Target, an EthD domain-containing protein from Pseudonocardiaceae: MIKYIALYRRPSDPDFDARYLASHLPLVAKTPGLVRTELGRVTRTYLPGFLGDAEPHLIAEMYFESHESMRAALRTPEWKAAGENLAEIGGIELVAMFAAEILDYSAPDADR

Starting binder, a nanobody (VHH) of 112 residues: EVQLVESGGGLVQAGGSLRLSCVASGIIISRHVLAWYRQPPGNERDWVATILGDDTYYADSVKGRFTVSRDNAKNTLYLQMNSLEPEDTATYYCWDLNRNIWGQGTLVTVSS

Computed backbone of the complex, before any changes:
């Protein structure tokens, strides 16, 4: 199981989260091969300074079965449209993106 | 099987109120990001409101009139709609972001 991770720093525009939820996430959800999405709001920073002066704000985690499935998904028109929308709403300037392999994988149960 | 079932739609006069319900099964709604969308006749589906943890987000067109909430014990999402206008006429859908699951919709008609 692979996670595609988008970590957002605090936006200066107070309406960013509304645009992200309203327009961006539905486009991401159309991506073929996407198993599920998890969204986390950062409530507290315990060890500041890792991101320089930036404060972490929001984390989106998109799950794929494998690295190959993720690579195929990233090339789809649906993923490209989501990326274009992210630029339109000002998210590209806020985000760091990376993939992570789940090293202690357990078979997923129905919603825990 | 994950299911979302909307209810509470109907015919109401302008200025009136309705409360929509979305009963979920197969998920625990307190652990999910849930939203309301609406599709006016002959138009695309538009975002209405999202609930993310204890935070709520609204489209500008419904701010101050609509309230999204949930009852975790009943596994039910609500949309309280006040001061209804003819432009609010639409089929209303609930959506689960995490699993990308839509309900079947409930029709709201606001007469002038």
């Amino acid at each position: 199981m692979i996670k595609y991770i988008a970590l957002y720093r605090r936006p200066s525009d107070p309406d960013f989260d509304a645009r992200y939820l309203a327009s961006h996430l539905p486009l991401v959800a159309k991506t073929p091969g996407l198993v599920r999405t998890e969204l986390g709001r950062v409530t507290r920073t315990y060890l500041p300074g890792f991101l320089g002066d930036a404060e972490p704000h929001l984390i989106a985690e998109m799950y794929f079965e494998s690295h190959e499935s993720m690579r195929a998904a990233l090339r789809t028109p649906e993923w490209k449209a989501a990326g274009e929308n992210l630029a339109e709403i000002g998210g590209i300037e806020l985000v760091a993106m990376f993939a992570a392999e789940i090293l202690d994988y357990s078979a997923p149960d129905a919603d825990r | 099987e994950v299911q979302l079932v909307e209810s509470g739609g109907g015919l109401v006069q302008a200025g009136g109120s309705l409360r929509l319900s979305c009963v979920a099964s197969g998920i625990i709604i307190s652990r999910h990001v849930l939203a309301w969308y609406r599709q006016p006749p002959g138009n695309e589906r538009d975002w209405v409101a999202t609930i993310l943890g204890d935070d709520t987000y609204y489209a500008d067109s419904v701010k101050g009139r609509f309230t999204v909430s949930r009852d975790n014990a009943k596994n039910t999402l609500y949309l309280q709609m006040n001061s209804l206008e003819p432009e609010d006429t639409a089929t209303y859908y609930c959506w689960d972001l995490n699993r990308n699951i839509w309900g079947q919709g409930t029709l709201v008609t606001v007469s002038s």

The site combined a helical stretch of the target, from Asp17 to Lys30, with strand residues Val35 to Arg41 and Leu58. In the starting model, the binder's framework and CDR2 lay against the helix, CDR2 also reached target Leu39 and Arg41, and CDR3 spanned helix and strand. CDR1 touched Leu39 and the target's terminal Asp111 and Arg112. Residues are numbered sequentially along each chain, not by an antibody scheme. All structures and binding outcomes described here were computed, and none was measured.

The variant Leu52→Phe + Asp55→Glu + Arg99→Tyr was a better predicted binder than the starting design and became the current lead. In CDR2, Leu52 had packed on target Leu39 and formed a backbone hydrogen bond to Arg41, whereas the broader Phe ring covered Leu39, Gly40, Arg41 and Leu58. Glu55 lay against Arg41, where Asp55 had made a salt bridge. In CDR3, Arg99 had only grazed target Asp111, but Tyr99 rested on Arg36. Binder His32 lost its hydrogen bond to Asp111, and Trp47 its contact with Ala18. The added aromatic packing plausibly outweighed these losses, although no single change could be credited.

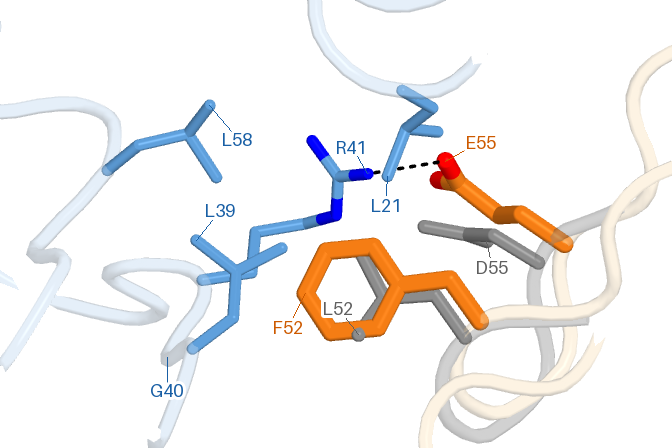
Leu52→Phe and Asp55→Glu near target Leu39, Gly40, Arg41 and Leu58, with old side chains in gray, new ones in orange and target residues in blue. These views use one predicted model apiece and draw its polar contacts as dashes; the discussion ignores those that don't recur across predictions.

Leu97→Ser scored above the current lead and was carried forward. This CDR3 leucine had packed on target Leu25, while the serine instead made a backbone hydrogen bond to Thr37. Because the bond used the binder's main chain, the smaller side chain may have helped by letting the loop settle against the target strand.

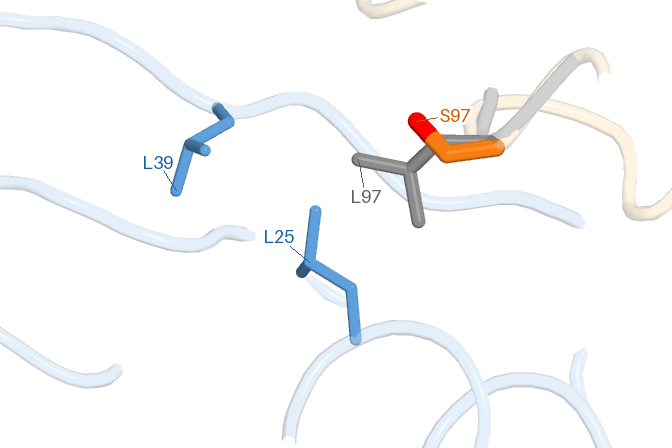
Leu97→Ser beside target Leu25 and Leu39.

Ile28→Tyr + Tyr57→Ser was strongly disfavored by the calculation. Ile28, in CDR1, had no stable contact in the current lead, but Tyr57, in CDR2, lay across target Asp17, Ala18 and Leu21. The variant could not be placed reliably on the target. Removing a ring from the helix surface was the likelier cause, though bulk at position 28 could have contributed.

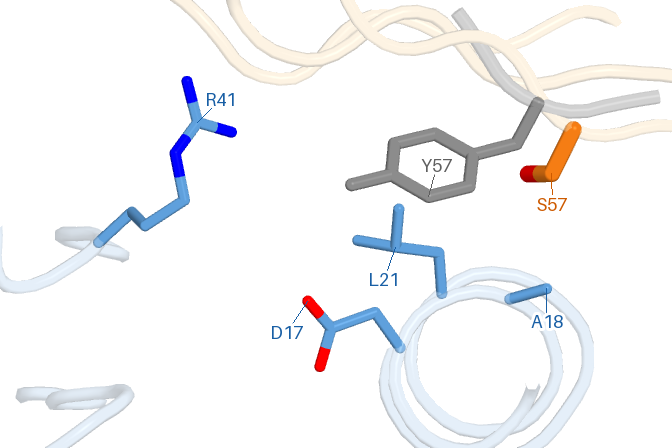
Tyr57→Ser with target Asp17, Ala18, Leu21 and Arg41.

Ile28→Ser + Asp54→Tyr was favored and became the current lead. Neither new side chain held a steady contact, and the old CDR2 aspartate had only brushed target Arg41. Nearby, binder Tyr57 gained a hydrogen bond to Arg41, while Phe52 lost its backbone bond to that residue and a contact with Leu21. Glu55 no longer packed on Arg41, although the two were paired in a salt bridge. These shifts did not clearly explain the gain.

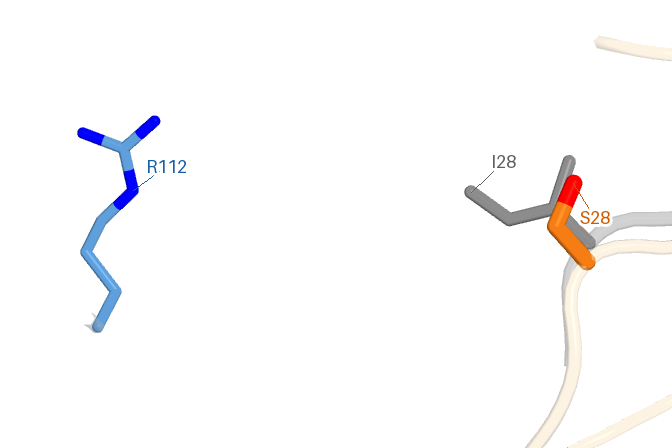
Ile28→Ser with target Arg112.

Phe52→Gln + Asn98→Pro + Tyr99→Phe was a much poorer predicted binder and gave no trustworthy model of the complex. Gln replaced the ring on the target's Leu39 patch with a polar amide, and Phe99 removed the hydroxyl from the ring on Arg36. Asn98, in CDR3, had bonded main chain to main chain with target Thr37. Proline lacks a backbone NH and restricts loop geometry, so it may have disrupted that pairing, but the three effects could not be separated.

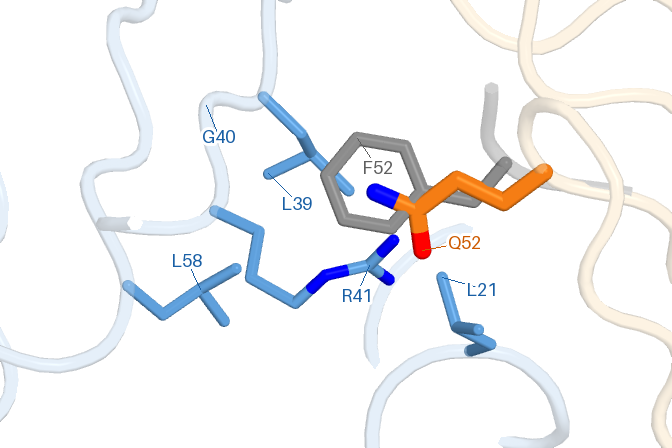
Phe52→Gln with target Leu21, Leu39, Gly40, Arg41 and Leu58.

Tyr57→Glu + Ser97→Val scored far below the current lead. Glu57 still touched target Leu21, but it lost the tyrosine's wider packing and hydrogen bond to Arg41, and it brought a negative charge close to Asp17. Val97 made only glancing contact with Leu25 and Thr37, without the serine's backbone bond, and binder Phe52 slipped off Gly40. Charge repulsion and a poorer CDR3 fit were both plausible causes.

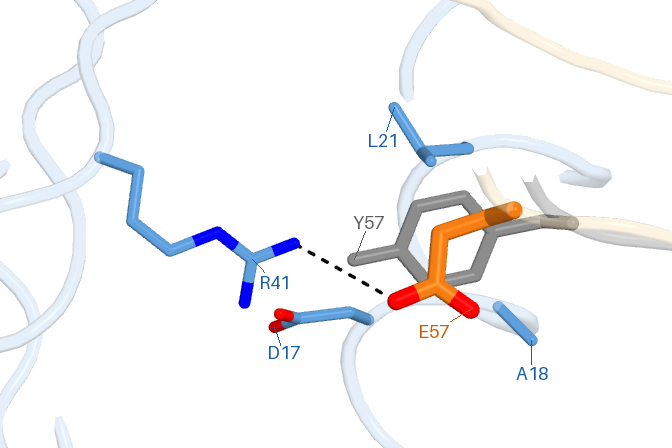
Tyr57→Glu among target Asp17, Ala18, Leu21 and Arg41.

Asn100→Leu was strongly disfavored. The CDR3 asparagine had packed on target Ala29 and hydrogen-bonded to its backbone. Leucine, similar in size but nonpolar, touched Ala29, Leu34 and Arg36 and could not make that bond. Binder Tyr99 also lost its place on Arg36. Despite added contacts from binder Tyr37 and Phe52, the result suggested that a polar link at the end of the helix was worth more than extra packing.

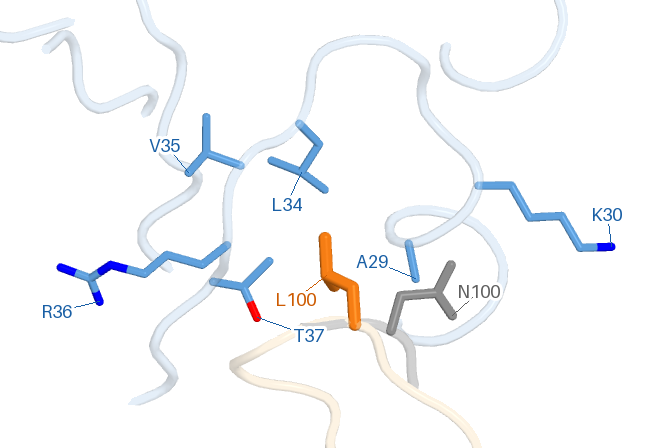
Asn100→Leu near target Ala29, Leu34 and Arg36.

Tyr57→Met + Tyr99→Phe also scored far below the current lead. Met57 covered the same target residues as the tyrosine, Asp17, Ala18 and Leu21, while Phe99 stayed on Arg36 and binder Glu55 gained packing on Arg41. The evident loss was the hydrogen bond from Tyr57 to Arg41. That bond, or the rigidity of the ring, may have mattered, though a role for the Tyr99 hydroxyl was not excluded.

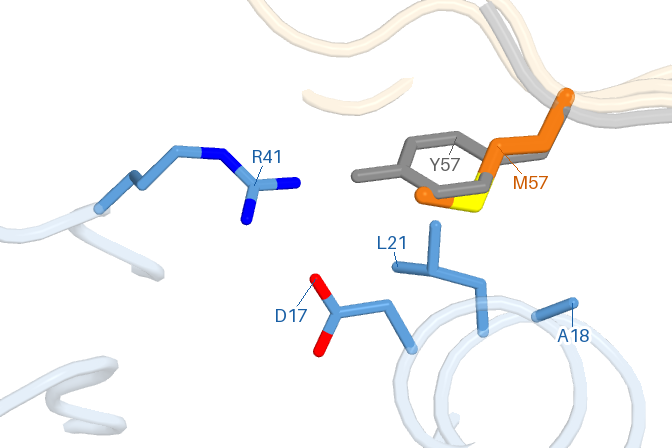
Tyr57→Met with target Asp17, Ala18, Leu21 and Arg41.

Glu55→Tyr + Ser97→Phe + Asn98→Ser made a far poorer predicted binder. Tyr55 packed on target Arg41 but could not replace the salt bridge. Phe97 added packing on Leu25, Ala29 and Thr37, and both new CDR3 residues kept their hydrogen bonds to Thr37. The lost charge pair, crowding at position 97, or both may have outweighed the larger contact surface.

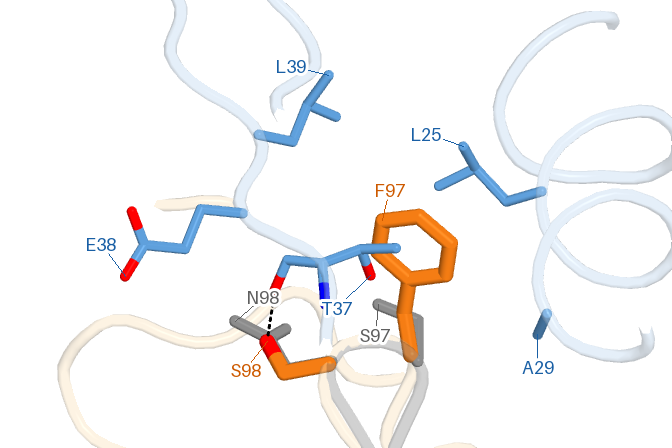
Ser97→Phe and Asn98→Ser near target Leu25, Ala29 and Thr37.

Asn98→Ser alone scored about level with the current lead, which was retained. Serine reproduced the asparagine's hydrogen bonds to the backbone of target Thr37. Elsewhere, binder Val33 gained contact with Leu25 and Trp95 lost contact with Ala29. Either small polar residue therefore seemed adequate here, which pointed to positions 55 and 97 as the source of the preceding loss.

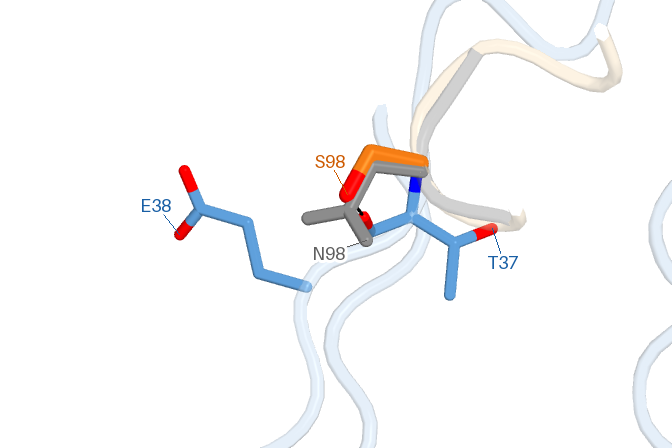
Asn98→Ser beside target Thr37 and Glu38.

Phe52→Pro scored below the current lead. Proline touched only target Leu21, giving up the phenylalanine's coverage of Leu39, Gly40, Arg41 and Leu58. As an isolated change, it supported the inference that this patch rewards a large, flat side chain, although proline could also have altered the CDR2 backbone.

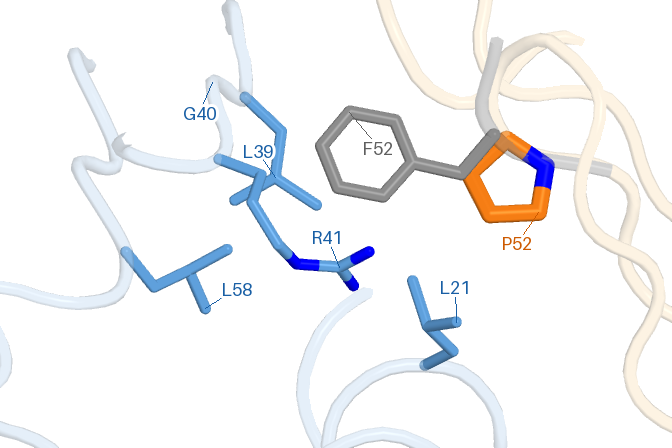
Phe52→Pro with target Leu21, Leu39, Gly40, Arg41 and Leu58.

Val33→Gly + Phe52→Tyr + Asn98→Val was heavily disfavored, and no dependable binding geometry emerged. Gly33 removed a CDR1 side chain that had packed on target Leu39, Tyr52 added a hydroxyl at the same largely nonpolar patch, and Val98 put a branched residue where the loop paired with Thr37. Any of these could have been responsible.

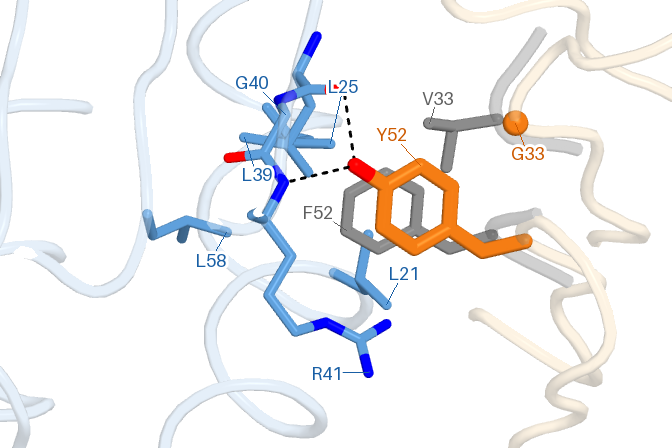
Phe52→Tyr and Val33→Gly around target Leu21, Leu25, Leu39 and Leu58.

Thr50→Pro was a much poorer predicted binder. Both residues packed on target Leu21, and the only contact lost was that of binder Trp95 with Ala29, so the contacts explained little. Position 50 lies in the strand leading into the CDR2 loop, where proline may have disturbed the nanobody's own backbone hydrogen bonding.

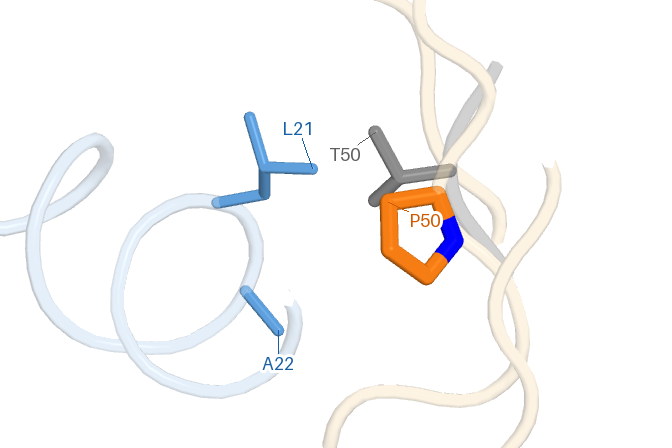
Thr50→Pro beside target Leu21 and Ala22.

Phe52→Tyr + Asn100→Ser scored far below the current lead, and its position on the target was left uncertain. The shorter serine may have failed to reach the backbone of target Ala29, or the tyrosine hydroxyl may have fitted badly near Leu39 and Leu58. Although both changes looked conservative, the calculation did not tolerate them together.

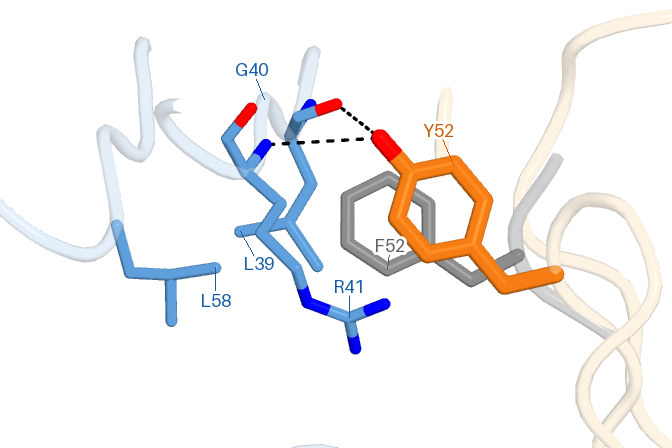
Phe52→Tyr with target Leu39, Gly40, Arg41 and Leu58.

Phe52→Val + Ser97→Tyr was strongly disfavored. Val52 left the target's Leu39 patch and scarcely reached Leu21. Tyr97 packed on Leu25, Ala29 and Thr37 and hydrogen-bonded to Thr37, but binder Asn98 lost its main-chain pairing with Thr37 and Tyr99 left Arg36. The bulky ring may have pushed CDR3 off the strand, compounding the loss in CDR2.

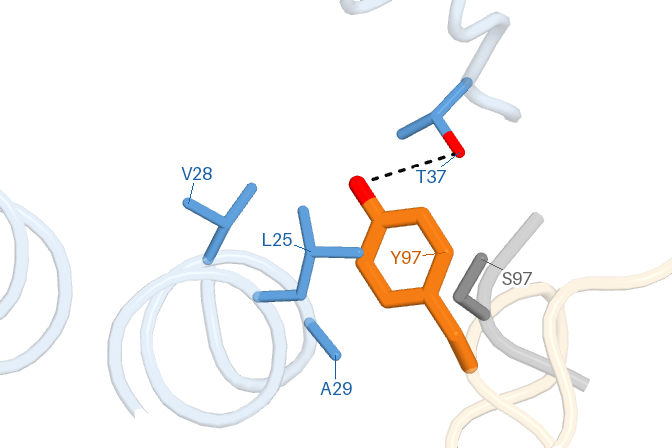
Ser97→Tyr among target Leu25, Val28, Ala29 and Thr37.

Phe52→Asn + Tyr57→Phe + Tyr99→Arg was a far poorer predicted binder, with no reliable placement on the target. Asn52 removed the ring from the Leu39 patch, Phe57 lacked the hydroxyl that had bonded to target Arg41, and Arg99 put a positive charge where a ring had rested on Arg36. Their separate contributions remained unknown.

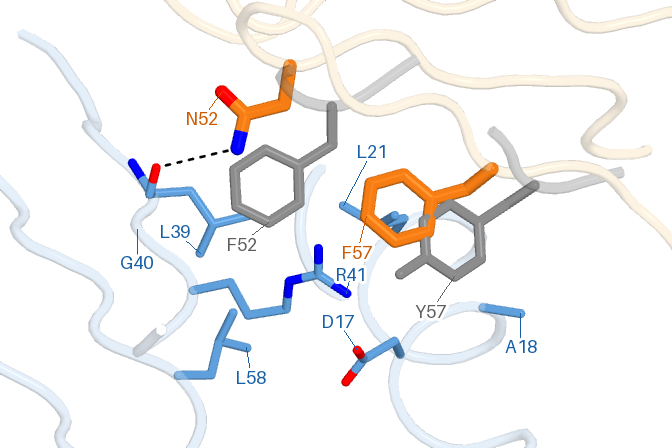
Tyr57→Phe and Phe52→Asn near target Asp17, Leu21, Leu39 and Arg41.

Phe52→Val + Tyr54→Asp + Tyr99→Arg scored far below the current lead. Val52 again only brushed target Leu21, Arg99 found no stable partner, and position 54 had none before or after. Binder Ser97 lost its backbone bond to Thr37, while binder Tyr37 gained contact with Pro26. Losing both aromatic contacts with the target strand was the most plausible explanation.

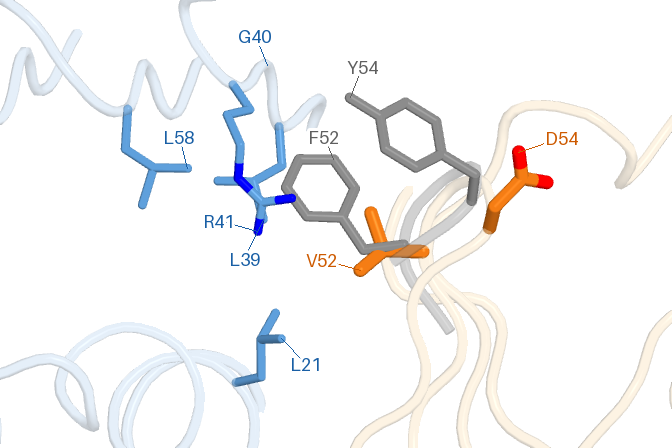
Phe52→Val and Tyr54→Asp with target Leu21, Leu39, Arg41 and Leu58.

The best design overall carried Ile28→Ser + Leu52→Phe + Asp54→Tyr + Asp55→Glu + Leu97→Ser + Arg99→Tyr. It was a far better predicted binder than the start, and its interface was modelled with confidence.

Final sequence: EVQLVESGGGLVQAGGSLRLSCVASGISISRHVLAWYRQPPGNERDWVATIFGYETYYADSVKGRFTVSRDNAKNTLYLQMNSLEPEDTATYYCWDSNYNIWGQGTLVTVSS

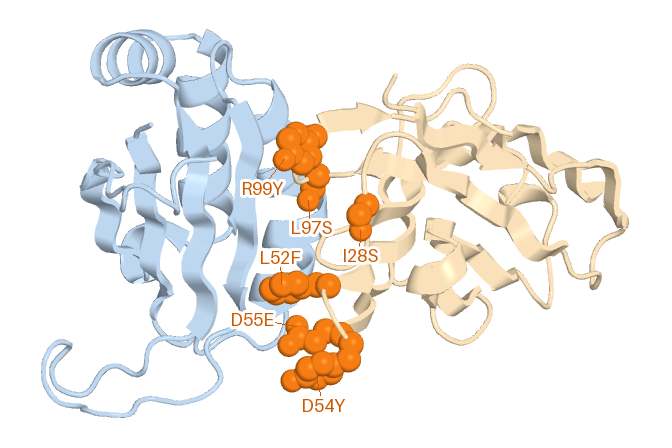
The final complex, with the target in pale blue, the binder in pale orange and side chains that differ from the start as orange spheres.

Against this target, the predictions favored aromatic packing combined with close backbone pairing. In CDR2, they favored Phe52 over the target's Leu39, Gly40, Arg41 and Leu58, an acidic residue at 55 to pair with Arg41, and Tyr57 to cover the helix while hydrogen-bonding to that same arginine. In CDR3, they favored a small residue at 97 and Asn or Ser at 98 along target Thr37, Tyr99 on Arg36, and Asn100 bonded to the backbone of Ala29. Binder Val33 on Leu39, with Tyr37, Trp47, Thr50 and Trp95 along the helix, completed the interface. Ser28 and Tyr54 accompanied a predicted gain without any clear contact role.

Single changes argued against leucine at 97 or 100 and proline at 50 or 52. Combined changes argued, less directly, against small or polar replacements for Phe52, other bulky residues at 97, proline at 98, and a negative charge at 57 beside target Asp17. Throughout, the calculation tended to disfavor extra packing that came at the cost of a hydrogen bond or salt bridge in the final interface.